Nanobody mutations at a PKD domain-containing protein

The target is a PKD domain-containing protein from Candidatus Kuenenbacteria bacterium RIFCSPHIGHO2_12_FULL_42_14: MSDKVKFLEKPYLRLRKAEVKGNSVTIGIEKYVLYDFPLGSGKKADEDREALLHLVKDNFAILIDYWAVDWDYDGLTFKSQWQDLRGLGRKTKIVTTEKEHIYEKVGKHTIAVRVVDIFGNDATATMEVKI

The starting binder is a 122-residue nanobody: QVQLQESGGGLVQAGGSLRLSCAASGTPIIVHAVGWYRQAPGKERELVAGIDINGNTKYADSVKGRFTISRDNAKNTVYLQMNSLKPEDTAVYYCAVLASPRGFDPNDAIYWGQGTQVTVSS

Predicted complex (target, then binder):
């Protein structure tokens, strides 16, 4: 069997169940899994990979460069309406993993969340909420 | 609490070598771009050398071929090997940890060391 051109598995992104209170919705990132850390090969790279895996098991948010939300995703074009990035003069160096939003219109809204990790991979997930 | 501890500076004759070290504690450097910057009297702080999380490096034109940045993530330490030193390399050298995994803009630095003096005599 001939070897294939290499594949990197896509990151896995899962959102928390939305918390709806009146017209307020709180969403969050439940899980972000990156199956391959592009750190190269060799003994040093293997040590780095294991060290990073340990840090990620403690807090997966360490992998996130930034994430953004489209509170009324139309299914076609992602429009970043809010975002959080590492190091924006905050006390913490890690992004937050949840965000509250207040809708003015009742009805169904589709929320899209986009995550970009420190290696430049991205992942998007959507969810529906009813206000 | 995060600290960056620089070492290896000092006085050296032109043509000589120094190796700077920056030991970080309180933050894992493996998820950050890191770099060495310098500031001579009357001048703005400038990037000397940076290394990103992928191992890609960037050097100021004035030091290319003479300086080498490296990192040891297991020791949480960044190094700058400085060879063929010239009097114009005289400056205070600062280690920094950047918020960005790949960028070296000093305005994105989240931690700075206190600096170590390098003086190159003719």
């Amino acid at each position: 069997m001939s070897d294939k051109v290499k594949f990197l598995e896509k990151p896995y992104l899962r959102l928390r169940k939305a918390e709806v209170k009146g017209n307020s919705v709180t969403i969050g990132i439940e899980k972000y899994v990156l199956y391959d850390f592009p750190l190269g090969s060799g003994k040093k790279a293997d040590e780095d990979r294991e060290a990073l895996l340990h840090l990620v098991k403690d807090n997966f948010a360490i992998l996130i460069d930034y994430w953004a939300v489209d509170w009324d995703y139309d299914g076609l074009t992602f429009k970043s309406q809010w975002q959080d990035l590492r190091g924006l003069g905050r006390k913490t160096k890690i992004v937050t993993t949840e965000k509250e939003h207040i809708y003015e219109k009742v009805g169904k809204h589709t929320i899209a969340v986009r995550v970009v990790d420190i290696f430049g991979n991205d992942a998007t997930a959507t969810m529906e909420v009813k206000i | 609490q995060v600290q960056l501890q620089e070492s290896g500076g000092g006085l050296v004759q032109a043509g000589g070598s120094l190796r700077l070290s920056c030991a970080a504690s309180g933050t894992p450097i493996i998820v950050h771009a890191v770099g060495w910057y310098r500031q001579a009297p009357g001048k703005e702080r400038e990037l000397v050398a940076g290394i990103d999380i992928n191992g890609n490096t960037k050097y100021a034109d004035s030091v290319k071929g003479r300086f080498t940045i490296s990192r040891d993530n297991a020791k949480n330490t960044v190094y700058l090997q400085m060879n063929s030193l010239k009097p114009e390399d005289t400056a205070v050298y600062y280690c920094a940890v950047l918020a960005s995994p790949r960028g070296f803009d000093p305005n994105d630095a989240i931690y700075w060391g206190q600096g170590t003096q390098v003086t190159v005599s003719s």

The site spans helical target residues (K44, D48, L52, L55, I62), strand residue D65, and loops carrying R86 to K93, I118 and F119. The nanobody's CDR1 lies against the helices and target R86, CDR2 meets target I118 and F119, and CDR3 reaches target D65, I118 and K93. Framework residues D72 and N73 engage target K44 and D48. Numbering is sequential along each chain, with no antibody scheme.

All structures and binding effects here are computed and would need experiments to confirm. Each candidate mutates the reference, the best nanobody so far, and is compared with it.

Candidate 1 combines I53M in CDR2 with Y111D in CDR3. I53 rests against target I118 and F119, and Y111 against target K93. The pair is expected to weaken the complex greatly. No reliable binding arrangement emerges, so the effect cannot be traced to either mutation.

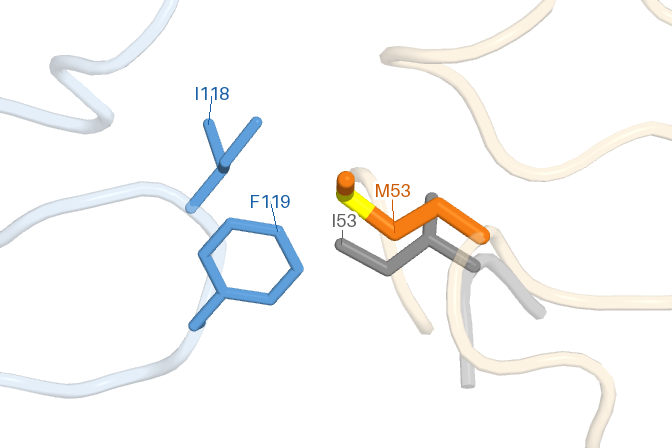
I53M beside target I118 and F119, with the old side chain gray, the new one orange and target residues blue. Here and below, any dashes link polar atoms that lie close in one sampled model; the text goes by what most predictions agree on, which may be fewer bonds.

Candidate 2 carries R102V and Y111E, both in CDR3. R102 hydrogen-bonds to the target I118 backbone, and Y111 lies against target K93. With both present, predicted binding is diminished. The nanobody shifts: V102 finds no lasting partner, E111 only grazes target R90, and binder I110 leaves target K93. Valine's side chain cannot donate a hydrogen bond, which may contribute.

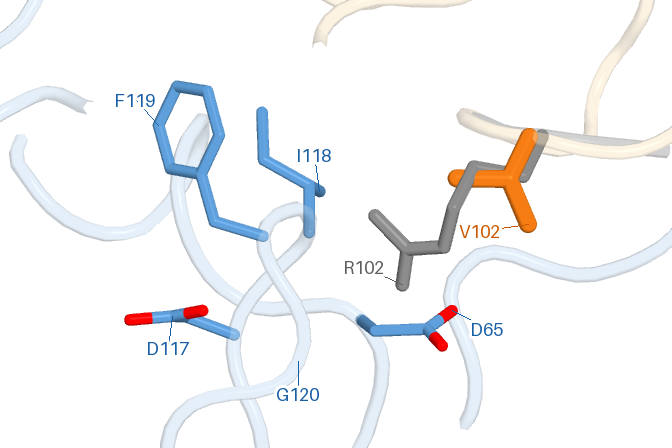
R102V near target D65, I118 and F119.

Candidate 3 pairs V31F in CDR1 with A99V in CDR3. V31 sits against target I62 and I118 and hydrogen-bonds through its backbone to target R86, while A99 skims target R86 and G87. Modelled binding gets much worse. The complex is too uncertain to read, though both replacements are larger and crowding is plausible.

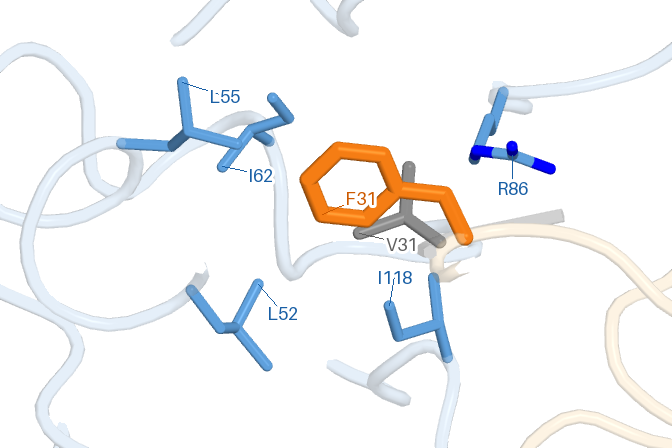
V31F among target L55, I62, R86 and I118.

Candidate 4 introduces I30K and H32D in CDR1, plus R102F. I30 contacts target D48 and L52, H32 hydrogen-bonds to target R86, and R102 to the target I118 backbone. The result is a large predicted affinity loss, with no dependable placement. Although K30 and D32 would complement nearby target charges, that evidently does not make up for altering three interface residues.

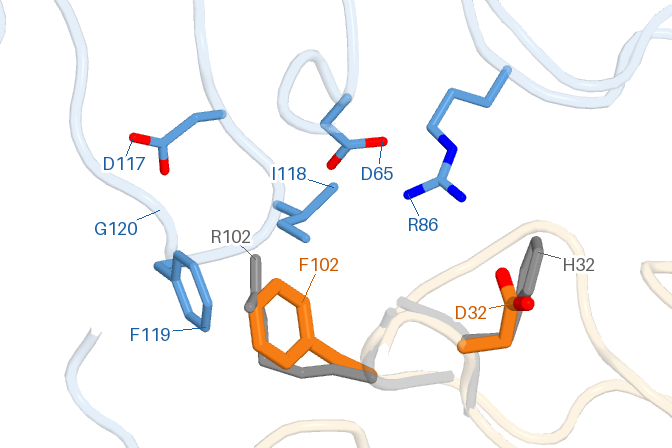
R102F and H32D laid onto the reference pose, near target D65, R86 and I118.

Candidate 5 has N54I in CDR2 and R102K. N54 brushes target P38 and F119, and R102 bonds to the target I118 backbone. Together they are expected to raise affinity, and this becomes the reference. I54 settles against target F119, K102 only grazes target I118 and F119, and the binder A99 backbone gains a hydrogen bond to target R86. Added nonpolar contact may outweigh the lost arginine bond.

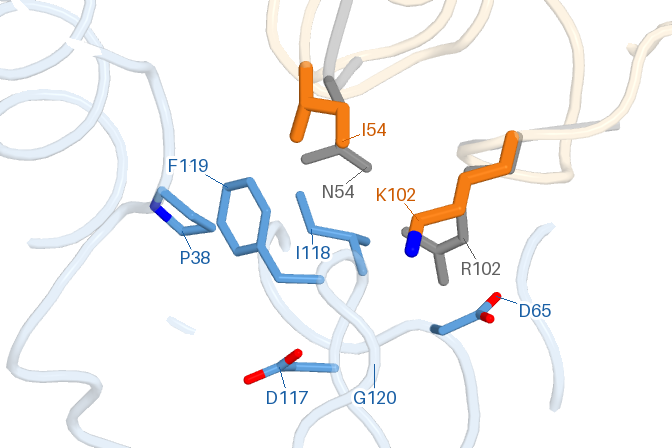
R102K and N54I around target P38, I118 and F119.

Candidate 6 makes I53V and K102R. I53 leans on target I118 and F119, which K102 contacts only faintly. The pair is expected to strengthen the complex, so the reference now differs from the start by I53V and N54I. V53 keeps target F119 and R102 hydrogen-bonds to that residue's backbone, although binder I110 loses target K93. Arginine's guanidinium group probably suits this loop, but the smaller valine may also help.

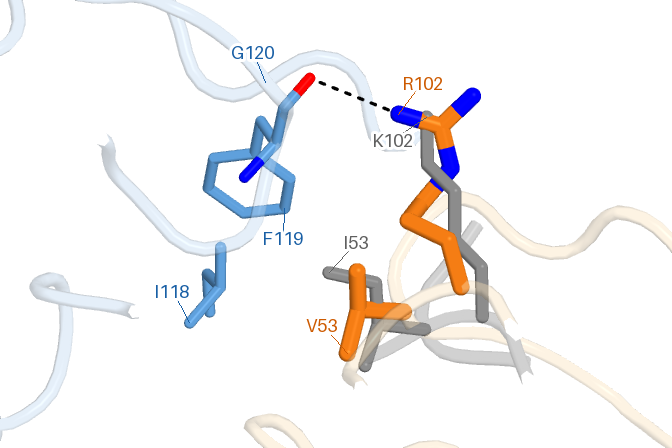
I53V and K102R beside target I118, F119 and G120.

Candidate 7 combines I54N and R102G. I54 lies against target P38 and F119, and R102 bonds to the target F119 backbone. In their presence, predicted binding is sharply diminished. N54 only skims its neighbors and G102 makes no persistent contact. Loosening both holds on target F119 at once is the likely cause.

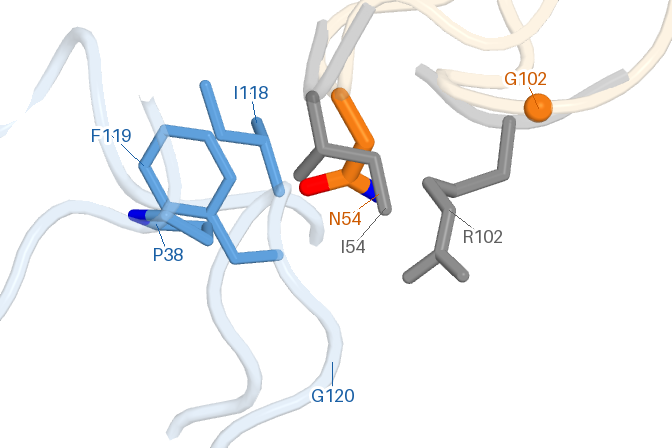
I54N and R102G near target P38, I118 and F119.

Candidate 8 carries T27D in CDR1 and I110E in CDR3. T27 has no regular partner, and I110 rests on target G87. Here, computed binding gets worse. D27 remains unengaged, while E110 touches target G87 and K93 without forming a salt bridge. The contacts do not clearly explain the decline.

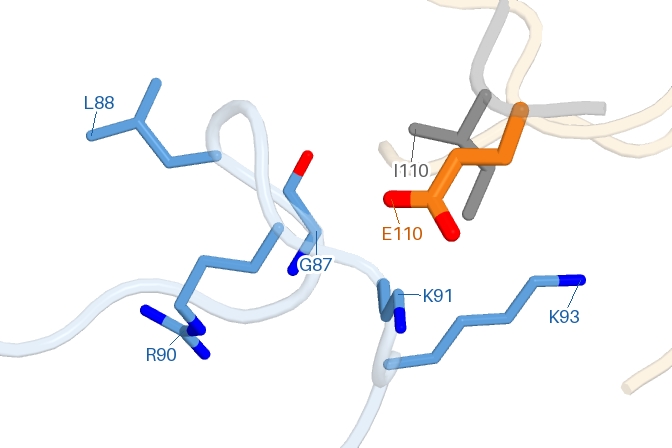
I110E near target G87, K91 and K93.

Candidate 9 pairs I54L with L98S in CDR3. I54 contacts target P38 and F119, whereas L98 stays clear of the target. Predicted affinity is about level, and the reference stands. L54 keeps the same partners, as suits a similar hydrophobe, and S98 remains unengaged. Elsewhere, binder H32 gains target T92, binder R102 adds contacts with target I118 and F119, and binder I110 loses target G87.

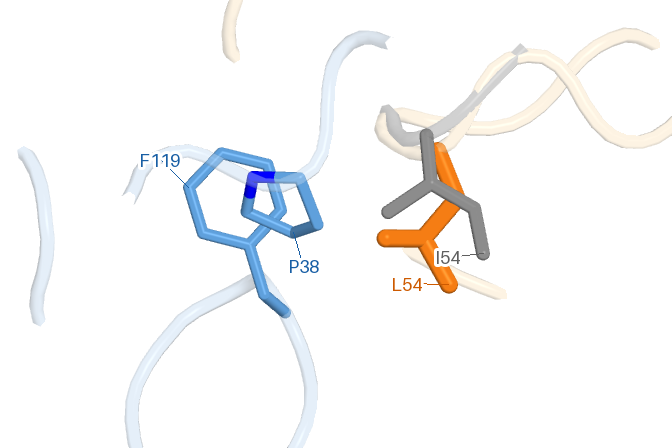
I54L against target P38 and F119.

Candidate 10 has V31P and, in CDR3, P101A. V31 touches target I118 and bonds to target R86, while P101 sits on target D65 and I118. These mutations are expected to lower affinity. P31 keeps the backbone bond but trades target I118 for I62, and A101 loses target D65. A poorer fit around target I118 may outweigh new contacts with target L88 and K93.

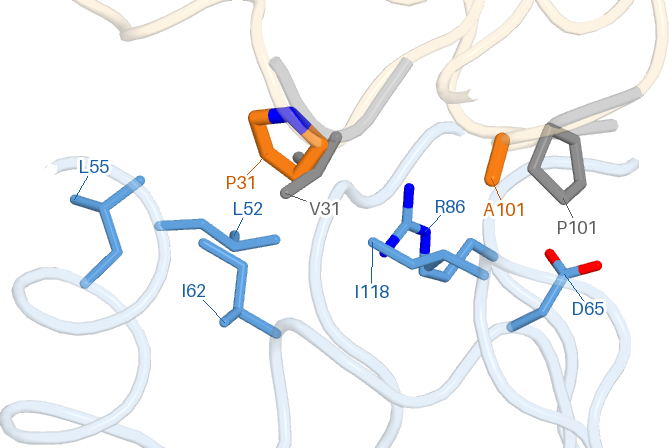
V31P and P101A among target I62, D65, R86 and I118.

Candidate 11 introduces P28I in CDR1, V53S and P101V. P28 contacts target L55, V53 target F119, and P101 target D65 and I118. The set is expected to weaken the complex severely, and its geometry cannot be trusted. Removing two prolines may loosen the loops, and serine offers F119 little nonpolar surface.

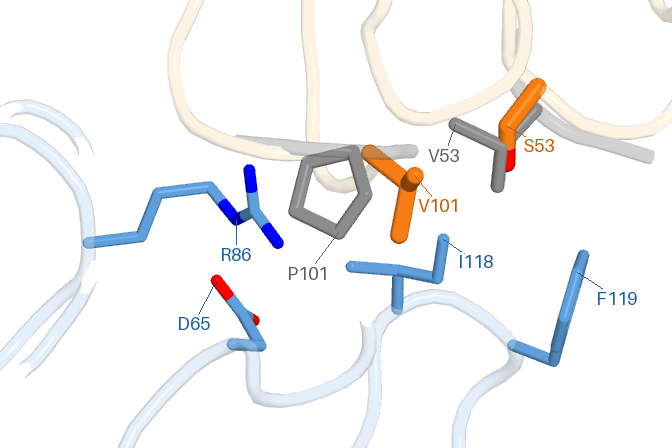
P101V and V53S near target D65, I118 and F119.

Candidate 12 makes V31K, R102Q and Y111H. V31 engages target R86 and I118, R102 bonds to the target F119 backbone, and Y111 grazes target K91 to K93. With all three, modelled binding is greatly diminished and no convincing complex forms. One possible cause is a lysine charge on a nonpolar patch beside target R86.

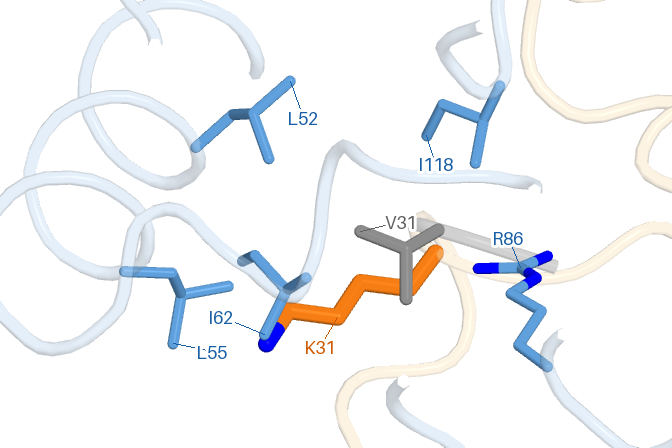
V31K laid onto the reference pose, among target I62, R86 and I118.

Candidate 13 combines I30D and A99W. I30 lies against target D48 and L52, and A99 lightly meets target R86 and G87. Predicted binding gets far worse, with no credible placement. Aspartate could repel target D48, and tryptophan may be too bulky for alanine's space.

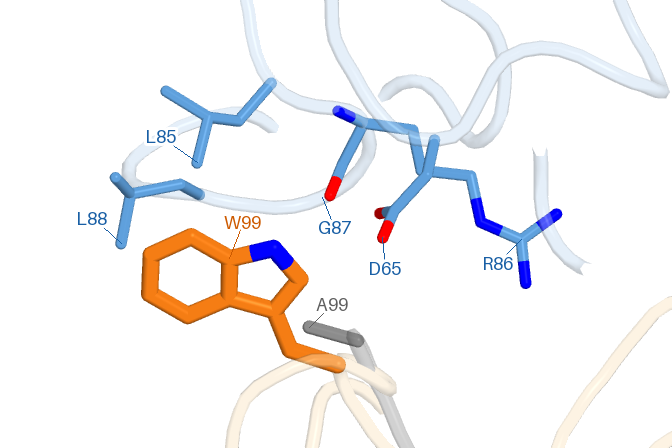
A99W laid onto the reference pose, near target D65, R86 and G87.

Candidate 14 carries T27P and Y111F. T27 has no consistent contact, and Y111 skims target K91 to K93. The variant shows a large predicted affinity loss. P27 grazes target K93 and F111 rests against it, which does not account for the drop.

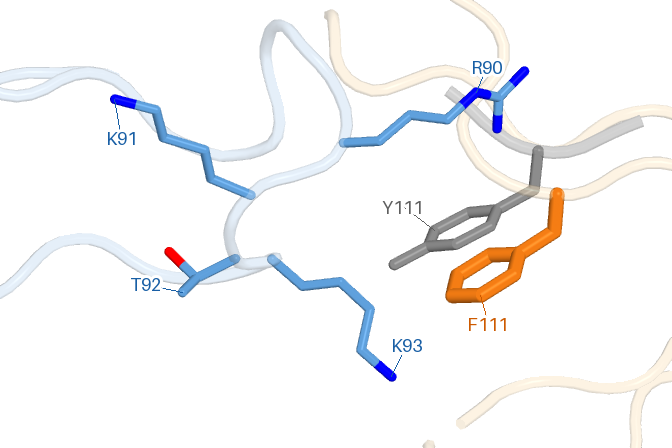
Y111F beside target K91, T92 and K93.

Candidate 15 pairs H32Y with I54Y. H32 only brushes target R86 in the reference, and I54 contacts target P38 and F119. The mutations are expected to leave affinity roughly intact, and neither is kept. Y32 lies against target R86, while Y54 retains both partners and hydrogen-bonds to the target F119 backbone. Both positions seem to have room for a ring.

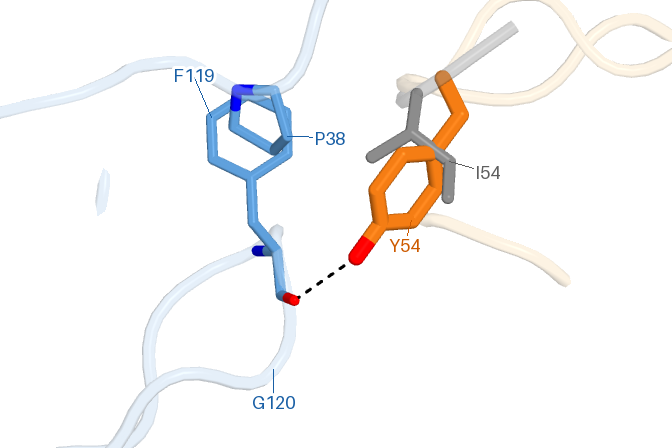
I54Y beside target P38, F119 and G120.

Candidate 16 has T27K and I30N. T27 is unengaged, and I30 rests on target D48 and L52. The pair is expected to weaken the complex greatly, and the docking is unreliable. As with K30 and D30, a polar side chain may be a poor match for target L52.

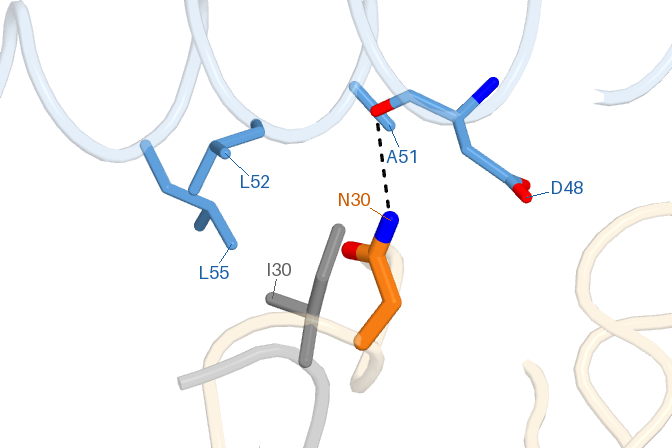
I30N near target D48, L52 and L55.

Candidate 17 makes V53R and Y111F. V53 touches target F119, and Y111 grazes target K91 to K93. With these, computed binding is strongly diminished. R53 reaches target I118 and F119 but brings its positive charge close to target R86, and binder P101 loses target D65 and I118. Repulsion is plausible, though F111, which only skims target K93, also appears in candidate 14.

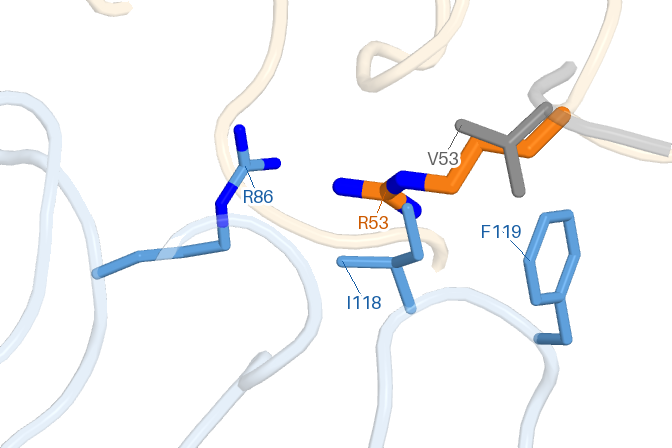
V53R near target R86, I118 and F119.

Candidate 18 combines I54N, G55R in CDR2 and P106E in CDR3. I54 contacts target P38 and F119, while G55 and P106 have no stable partners. Predicted binding gets much better, and this becomes the reference. R55 forms a salt bridge with target D48, N54 lies against target F119 and hydrogen-bonds to its backbone, and E106 stays unengaged. Binder R102 also gains a salt bridge with target D65, and binder H32 and A99 reach target K93 and K91. The charge pairs are a likely reason, but no mutation is isolated.

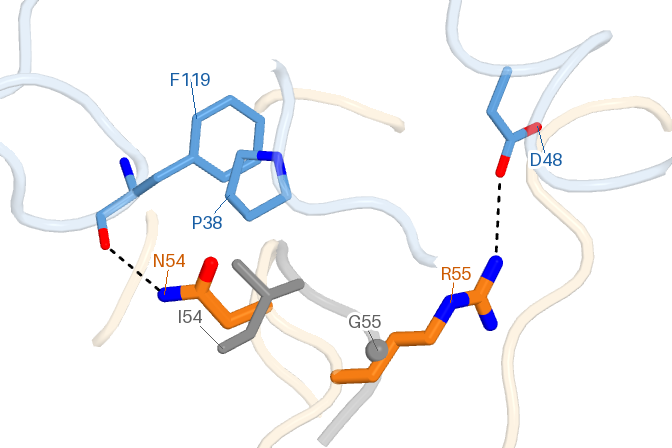
I54N and G55R near target P38, D48 and F119.

Candidate 18 is the best design overall, with a confidently modelled interface and far better predicted binding than the start. Its net mutations are I53V, G55R and P106E: QVQLQESGGGLVQAGGSLRLSCAASGTPIIVHAVGWYRQAPGKERELVAGIDVNRNTKYADSVKGRFTISRDNAKNTVYLQMNSLKPEDTAVYYCAVLASPRGFDENDAIYWGQGTQVTVSS

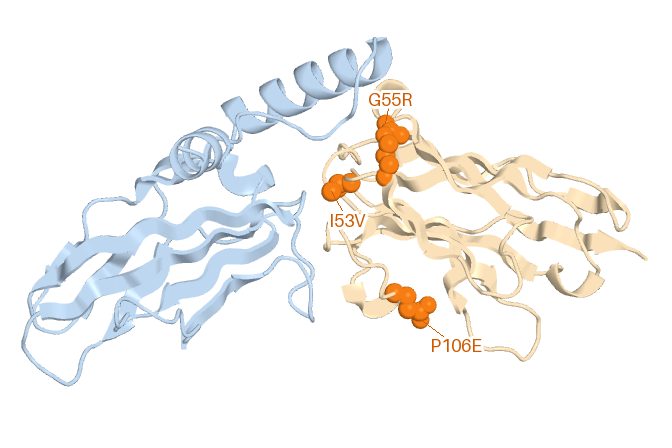
The final complex, with the target pale blue, the binder pale orange and side chains that differ from the start as orange spheres.

The predictions favor a compact nonpolar center on the binder: P28 and I30 against target L55 and L52, V31 against target I62 and I118, and V53 and P101 around target I118 and F119. Binder A99 stays small beside target R86, which takes hydrogen bonds from binder residues 31, 32 and 99.

Around that center, they favor positive side chains facing the target's acids, with R55 at target D48 and R102 at target D65 and the I118 backbone. Binder D72 and N73 hold target K44 and D48, and binder I110 and Y111 cover target K93. Binder position 54 is permissive, accepting asparagine, isoleucine, leucine or tyrosine in suitable company.

Judging from combined mutations, the predictions disfavor polar residues at binder position 30, bulk at 31 or 99, charge at 31 or 53, uncharged residues at 102, and replacing P101 or Y111. Simply placing an acid near target K93 or R86 brings no predicted gain in these candidates.